The target is a DNA-binding MarR family transcriptional regulator from Actinomycetes.

Target sequence: MELDNAVFHLLRRALQEHTANWQAQLPRMTKPQYAVLRAVYEHPGLEQAALGQLAAIDKATLASLLLRLEQRGLLLRTVDAGDRRRRLLQLTDEGRATLEQAAPVADSVDSAMLERLHLHERDQLRQLLGKLTAPPESAPEAESPGTRH

Starting minibinder sequence: MERRARRFFRILRRVLSPDLYALLVAFYRKHPSFFPLIGEVTDELDAIDYTLDVFDSFQDFGGLLYSSPSKQRKFRRMKRSFRRLFRRVVRRRR

Predicted complex (target, then binder):
């Protein structure tokens, strides 16, 4: 089969375009930075090690991102009172405001590409990617949360 | 070199080794579209921070995909060096 029909080649091309569109609309916030801010917003007090696993970001890259976001005044790292080796994360007021301003722009970047698909195709794509990324042995509710119509 | 990029490179020349500076100039010349805010950097820390944003975006774009092992090694060396430099400048200011 031709390279243009290879699933993972198509996925790479889609991600390349998405990143280019993202940079055009949000030039001061990279996609990993947005993902970090959003994860901390949704999980106040999230431990740094847990964030790395959730976001699939290696330890060195995450440490660099967190230091830089902290220097920008967008998040805080605090030491856990019960275990001083653990770092807990929360957004500052500025971090929440920055995320709230960025979120609709980020959604628009996603929507601009997804508009190439019919609504049912968008749902189908999400379900298929969910299946592709789920662990084969540890997906006990694979049908319940991914089946929306 | 483009006029709007001159201050960025003037700032970084003061803190980068000659080899790292040459690598960054070569990267910029090959990928100038990844530096849309190059004219907005204000100081050393900001310039280093912005450069790390550019590297993260380039990697997310898949810019290393199908690159030679040599190009990939050069990029990773630049990224590690800039991360160290960022940490060093932050520590000096504290």
């Amino acid at each position: 089969m031709e390279l243009d029909n290879a699933v993972f080649h198509l996925l790479r091309r889609a991600l390349q375009e998405h990143t280019a569109n993202w940079q055009a609309q949000l030039p001061r916030m990279t996609k990993p930075q947005y993902a970090v801010l959003r994860a901390v917003y949704e999980h106040p007090g999230l431990e740094q090690a847990a964030l790395g696993q959730l976001a699939a970001i290696d330890k060195a890259t995450l440490a660099s991102l967190l230091l830089r976001l902290e220097q920008r005044g967008l998040l805080l790292r605090t030491v856990d009172a019960g275990d001083r080796r653990r770092r807990l994360l929360q957004l500052t007021d500025e971090g929440r405001a920055t995320l709230e301003q960025a979120a609709p722009v980020a959604d628009s970047v996603d929507s601009a590409m997804l508009e190439r698909l019919h609504l049912h195709e968008r749902d189908q794509l999400r379900q298929l990617l969910g299946k592709l990324t789920a662990p084969p042995e540890s997906a006990p509710e694979a049908e319940s949360p991914g089946t929306r119509h | 070199m483009e006029r709007r990029a001159r201050r960025f490179f003037r700032i970084l020349r003061r803190v980068l080794s000659p080899d790292l500076y040459a690598l960054l100039v070569a990267f910029y010349r090959k990928h100038p579209s990844f530096f849309p805010l190059i004219g907005e950097v204000t100081d050393e820390l900001d310039a280093i921070d912005y450069t790390l944003d550019v590297f993260d975006s380039f990697q997310d774009f898949g810019g290393l995909l199908y690159s030679s092992p040599s190009k990939q090694r050069k990029f990773r060396r630049m990224k590690r060096s800039f991360r160290r430099l960022f940490r060093r400048v932050v520590r000096r200011r504290r």

All structures and binding outcomes here are computed predictions, and none has been checked by experiment.

Trial 1 makes F61M+F86Y, and the predicted effect on binding is neutral. In the binder's third helix, F61 packs against target Q16 and T19 and makes a backbone hydrogen bond to Q16, whereas methionine lies against T19 and A20. In the fourth helix, tyrosine keeps the contacts of F86 with target L67, R68 and Q71, as suits a nearly identical ring. The starting design is retained.

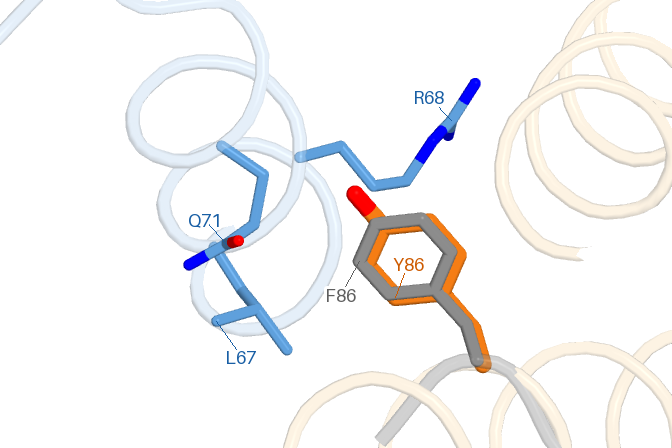
F86Y beside target L67, R68 and Q71, with the old side chain in gray, the new one in orange and target residues in blue. Only one of the repeated predictions is pictured each time, with dashes for its possible hydrogen bonds; the text goes by what most predictions agree on, which may be fewer bonds.

In trial 2, the modeled complex suggests that L65F+R94K leaves binding about the same. Binder loop position 65 rests against target R12 with either side chain. At the binder's C-terminus, R94 only grazes target Q71, and lysine finds no lasting partner. Neither mutation is kept.

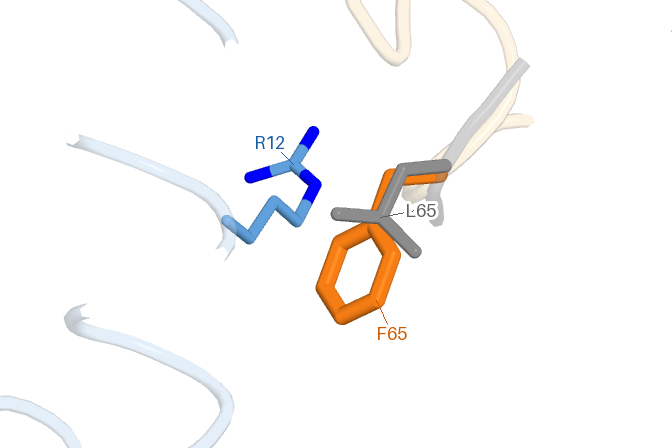
L65F beside target R12.

The F34A+D53L variant of trial 3 is predicted to bind more weakly. Binder loop residue F34 has only a glancing contact with target Q23 to lose. D53, in the third helix, forms salt bridges with target R68 and R72 and a hydrogen bond to Q33. Leucine can make none of these and merely packs against target R28 and T30, while binder D49 also loses its bridge to R72. The broken polar network is the likelier cause, although the mutations are not separated.

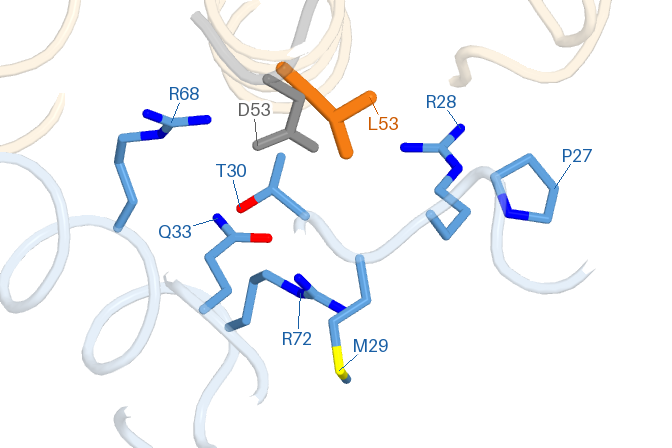
D53L among target P27, R28, M29, T30, Q33, R68 and R72.

Trial 4 makes R83F, with a favorable predicted effect on binding. In the binder's fourth helix, R83 hydrogen-bonds to target T61 and lies against S64. Phenylalanine keeps S64 and adds L67, a nonpolar neighbor that probably suits a ring better than a charged group. Binder K79 takes over the bond to T61, and binder E40 replaces D46 as the salt-bridge partner of target R28. R83F is carried forward in the best design so far.

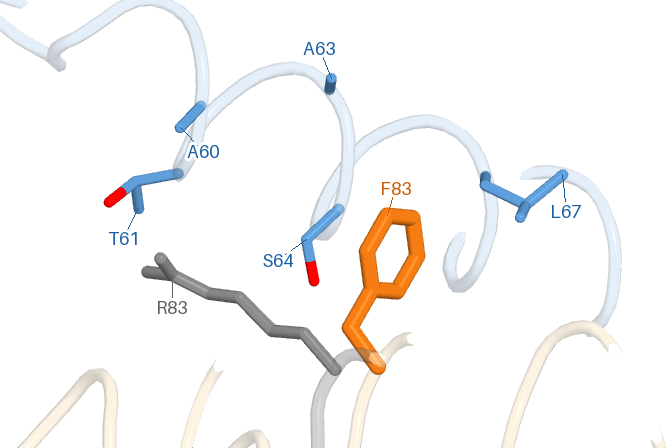
R83F beside target A60, T61, A63, S64 and L67.

In trial 5, the model suggests that F86M loosens binding greatly relative to the best design so far. Methionine still meets target L67 and R68 but not Q71, and binder R87 loses its contact with L67. A flexible, narrow side chain seems a poor substitute for a flat ring spanning all three target residues.

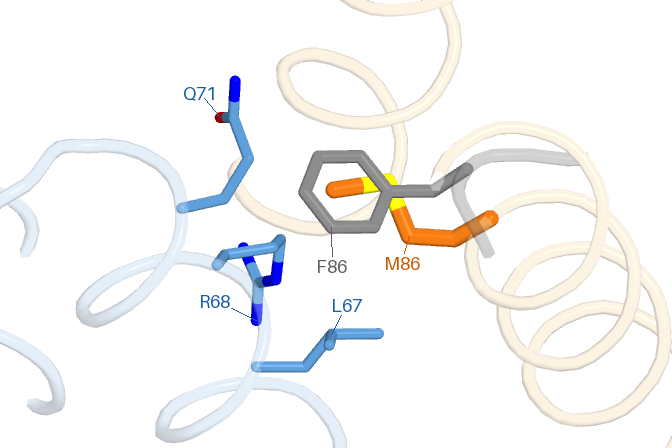
F86M beside target L67, R68 and Q71.

The F83I variant of trial 6 is expected to bind more weakly. Isoleucine retains target S64 but loses L67. Hydrophobicity alone therefore appears insufficient here, perhaps because a shorter, branched side chain cannot reach as far along the target helix.

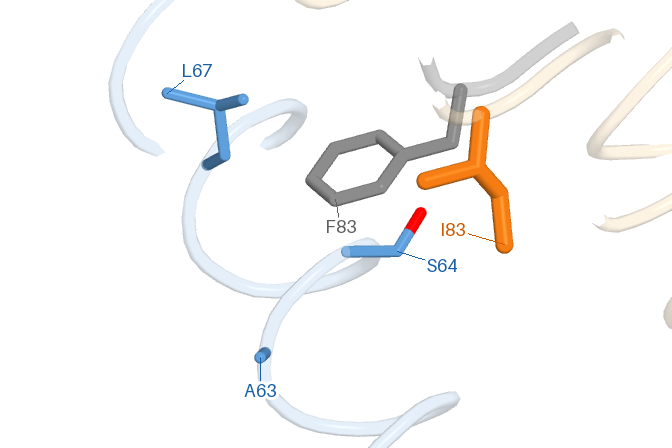
F83I beside target A63, S64 and L67.

Trial 7 makes L37K+F83W, and the computed effect on binding is unfavorable. In the binder loop, lysine packs against target P27 and R28 as leucine does, but brings a positive charge next to that arginine. Tryptophan keeps target S64 and L67 and extends to R68, while binder D49 stops packing against R68. Charge repulsion or crowding by the larger ring could each be responsible, and F83 stays.

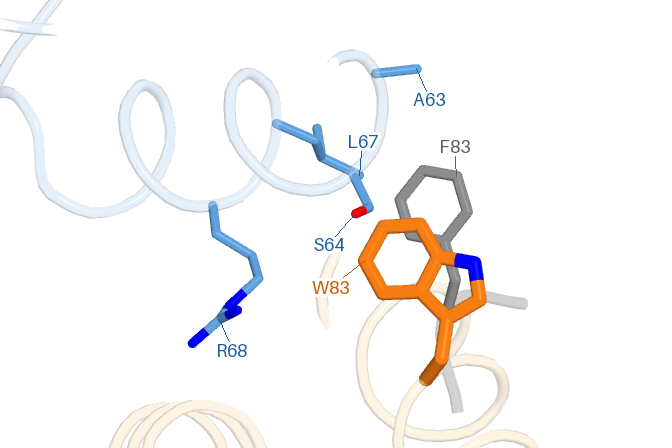
F83W beside target A63, S64, L67 and R68.

In trial 8, the modeled complex indicates that E40R loosens binding sharply. Binder loop residue E40 forms a salt bridge with target R28, whereas arginine has no lasting target contact. Farther away, binder D60 leaves target P32, and binder L65 and Y66 leave target R12. Repulsion from R28 plausibly unsettles the wider interface.

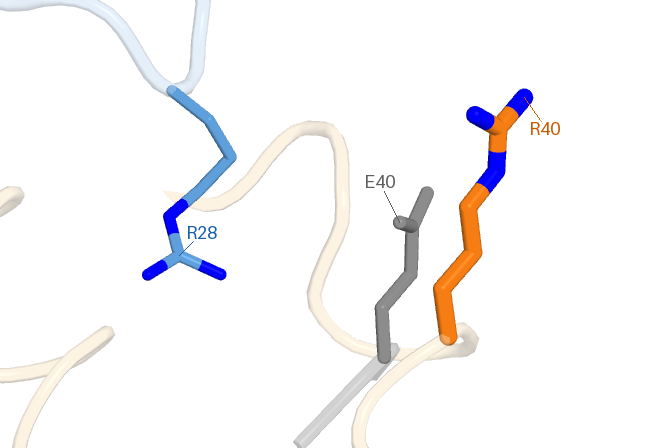
E40R with target R28.

The S57T variant of trial 9 is predicted to bind much as before. In the binder's third helix, serine only brushes target Q23 and T30, and threonine adds an equally faint contact with T19. The extra methyl group appears to gain nothing, and serine is retained.

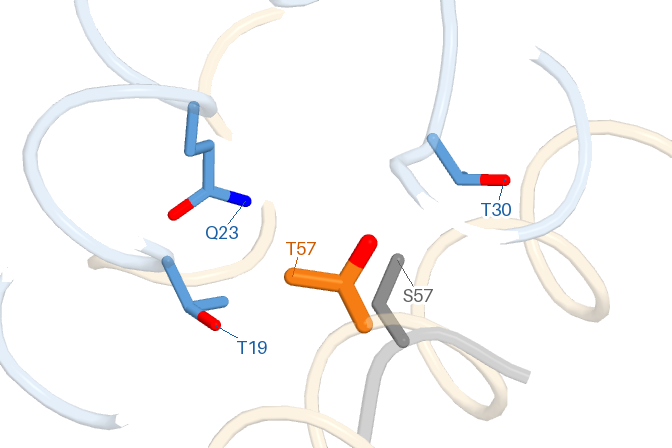
S57T near target T19, Q23 and T30.

Trial 10 makes F61L+V90A, with a strongly unfavorable predicted effect. Leucine keeps the contacts of F61 with target Q16 and T19 and adds A20. Alanine, in the binder's fourth helix, still meets target Q71, though with less nonpolar surface than valine offers. The contacts do not explain so large a drop, and neither mutation is kept.

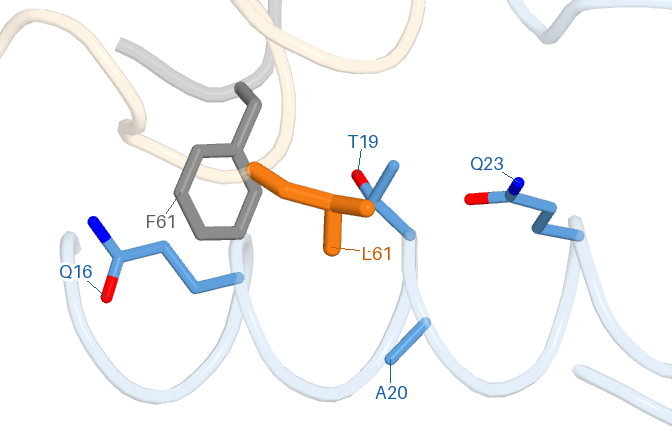
F61L beside target Q16, T19, A20 and Q23.

In trial 11, the model suggests that L37G+F86Y tightens binding. Glycine gives up most of the leucine's contact with target P27 and R28, but neighboring binder P36 now packs against target Q23 and P27. The salt bridge to R28 passes from binder E40 back to D46. Tyrosine preserves the ring's contacts with target L67, R68 and Q71. A small, flexible glycine may let the loop settle more favorably, but neither mutation is tested alone. Both join R83F in the best design so far.

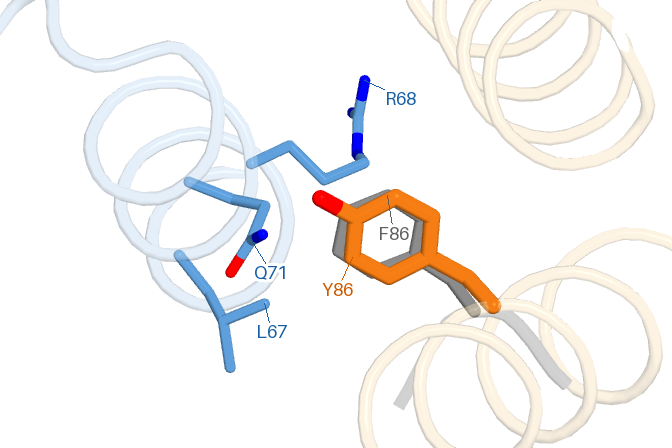
F86Y beside target L67, R68 and Q71.

The F61A variant of trial 12 is predicted to bind about as well as this new reference. Alanine keeps target T19 and loses Q16, and binder S57 loses the packing it now has against target T30. The ring at position 61 thus seems dispensable. This casts suspicion on V90A in trial 10, although the background differs and leucine may behave differently from alanine. F61 stays.

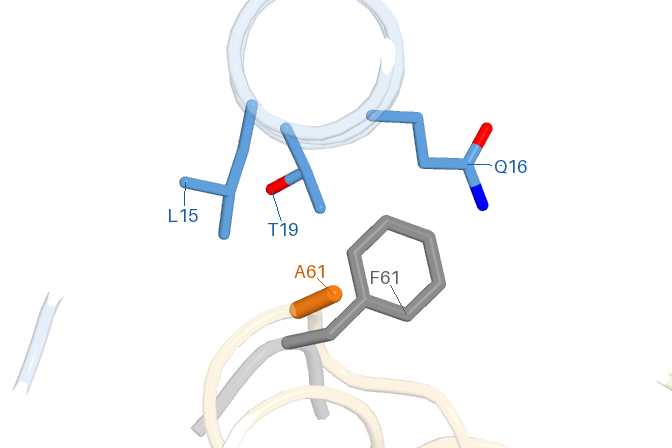
F61A near target L15, Q16 and T19.

Trial 13 makes A5V, and the computed effect is neutral. Neither side chain at this position in the binder's first helix has a lasting contact with the target, which fits the outcome. The mutation is not kept.

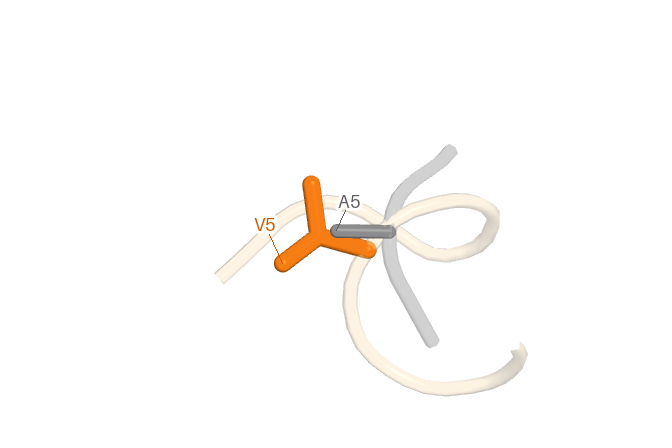
A5V, with no target residue close enough to be drawn.

In trial 14, the modeled complex suggests that Y50D loosens binding. Y50, in the binder's third helix, packs against target R28. Aspartate could in principle pair with that arginine, yet it makes no stable contact. Binder D46 also loses its bridge to R28, and binder S57 leaves target T30. The ring probably helps hold R28 in place in a way that a short acid cannot.

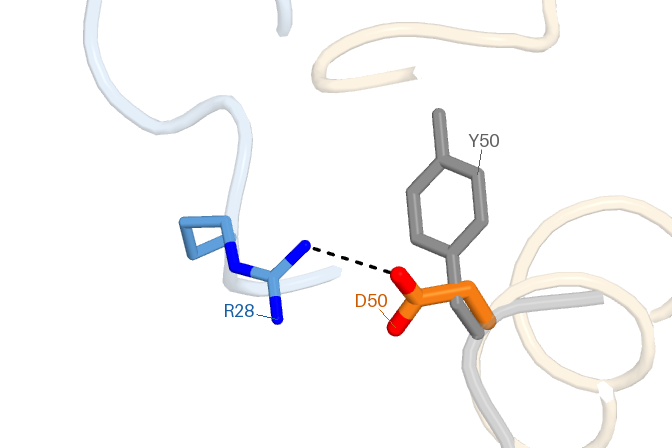
Y50D with target R28.

The F34Y+Y50D variant of trial 15 is expected to bind far more weakly. The losses at binder positions 46, 50 and 57 recur. Binder F34 skims target T19 and Q23, and tyrosine skims only Q23. The drop exceeds that for Y50D alone, suggesting an added cost from F34Y that these faint contacts do not explain.

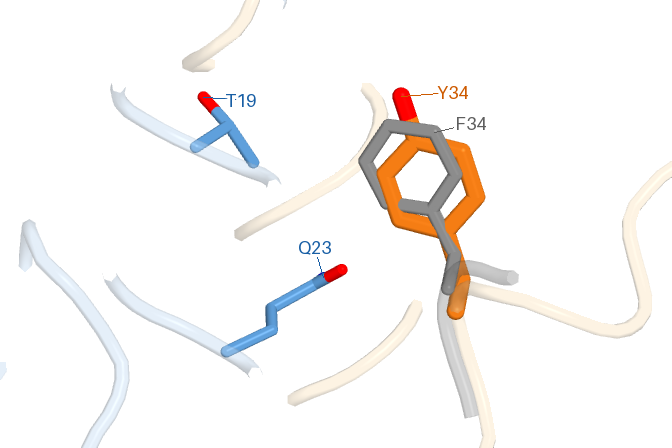
F34Y near target T19 and Q23.

Trial 16 repeats S57T on the current background, and the predicted effect is unfavorable. Serine now packs against target T30, whereas threonine only brushes T19, Q23 and T30. Binder Q59 loses a hydrogen bond to target D58, binder D60 leaves target P32, and binder F61 shifts from target Q16 to L15 and K31. A methyl group tolerated in trial 9 may be an obstacle once this position sits closer to the target.

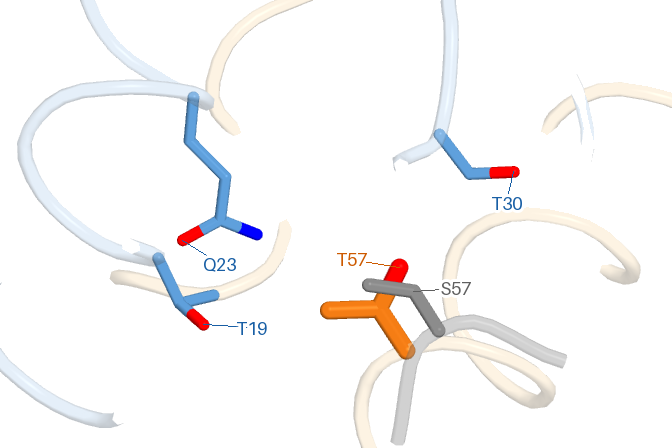
S57T near target T19, Q23 and T30.

In trial 17, the model indicates that F34S+P36N loosens binding. Serine keeps only a faint contact with target Q23. Asparagine still packs against Q23 and hydrogen-bonds to its backbone, but loses the proline's contact with target P27. Binder S57 gains a bond to Q23, while binder Q59 and F61 lose target D58 and Q16, respectively. The new hydrogen bonds apparently do not compensate, though the cost cannot be assigned to either mutation.

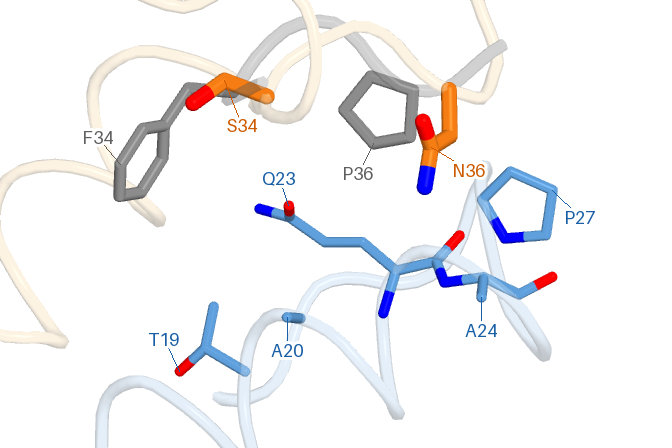
P36N and F34S near target T19, A20, Q23, A24 and P27.

The Y50D+L65F variant of trial 18 is predicted to bind far more weakly. Aspartate barely reaches target R28, binder D46 and S57 lose their contacts as before, and binder P36 leaves target P27. Position 65 has no lasting target contact with either side chain, so it offers no direct explanation for the larger drop than with Y50D alone.

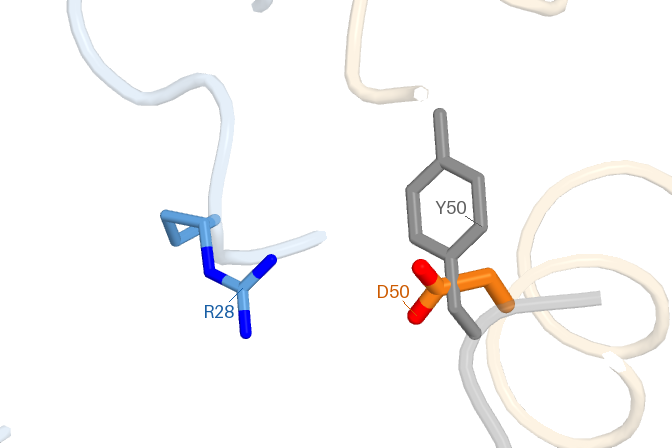
Y50D with target R28.

The best design overall is that of trial 11, carrying L37G+R83F+F86Y. It is predicted to bind far better than the starting design, and its modeled interface is confident.

Final sequence: MERRARRFFRILRRVLSPDLYALLVAFYRKHPSFFPGIGEVTDELDAIDYTLDVFDSFQDFGGLLYSSPSKQRKFRRMKRSFFRLYRRVVRRRR

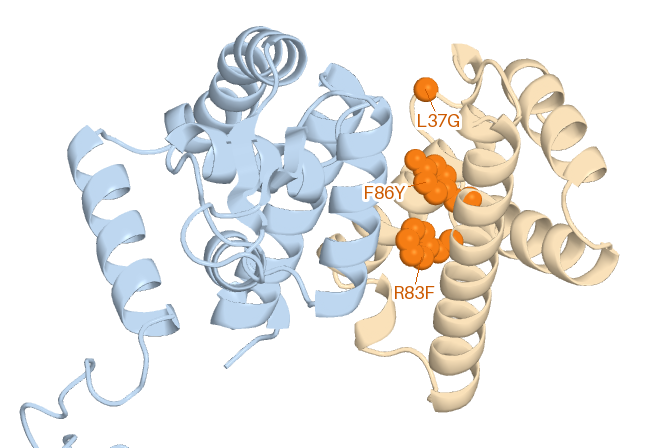
The final complex, with the target in pale blue, the binder in pale orange and side chains that differ from the start as orange spheres.

For this target, the predictions favor an acidic third helix beside an aromatic patch on the fourth. Binder D49, D53 and D56 pair with target R68, the first two also with R72, and L52 packs against R68. Phenylalanine at binder position 83 covers target S64 and L67, phenylalanine or tyrosine at 86 spans L67, R68 and Q71, and V90 rests against Q71. Target R28 is best served by a ring at binder position 50 and a nearby acid such as D46. The favored design also has proline at 36, glycine at 37 and a small serine at 57, while position 61 tolerates alanine.

The predictions argue against replacing the rings at binder positions 50, 83 and 86 with aspartate, isoleucine and methionine, respectively, and against a positive charge at 40, near target R28. With less certainty, because they come paired with other mutations, they also disfavor lysine at 37, tryptophan at 83, and the loss of P36, D53 or V90.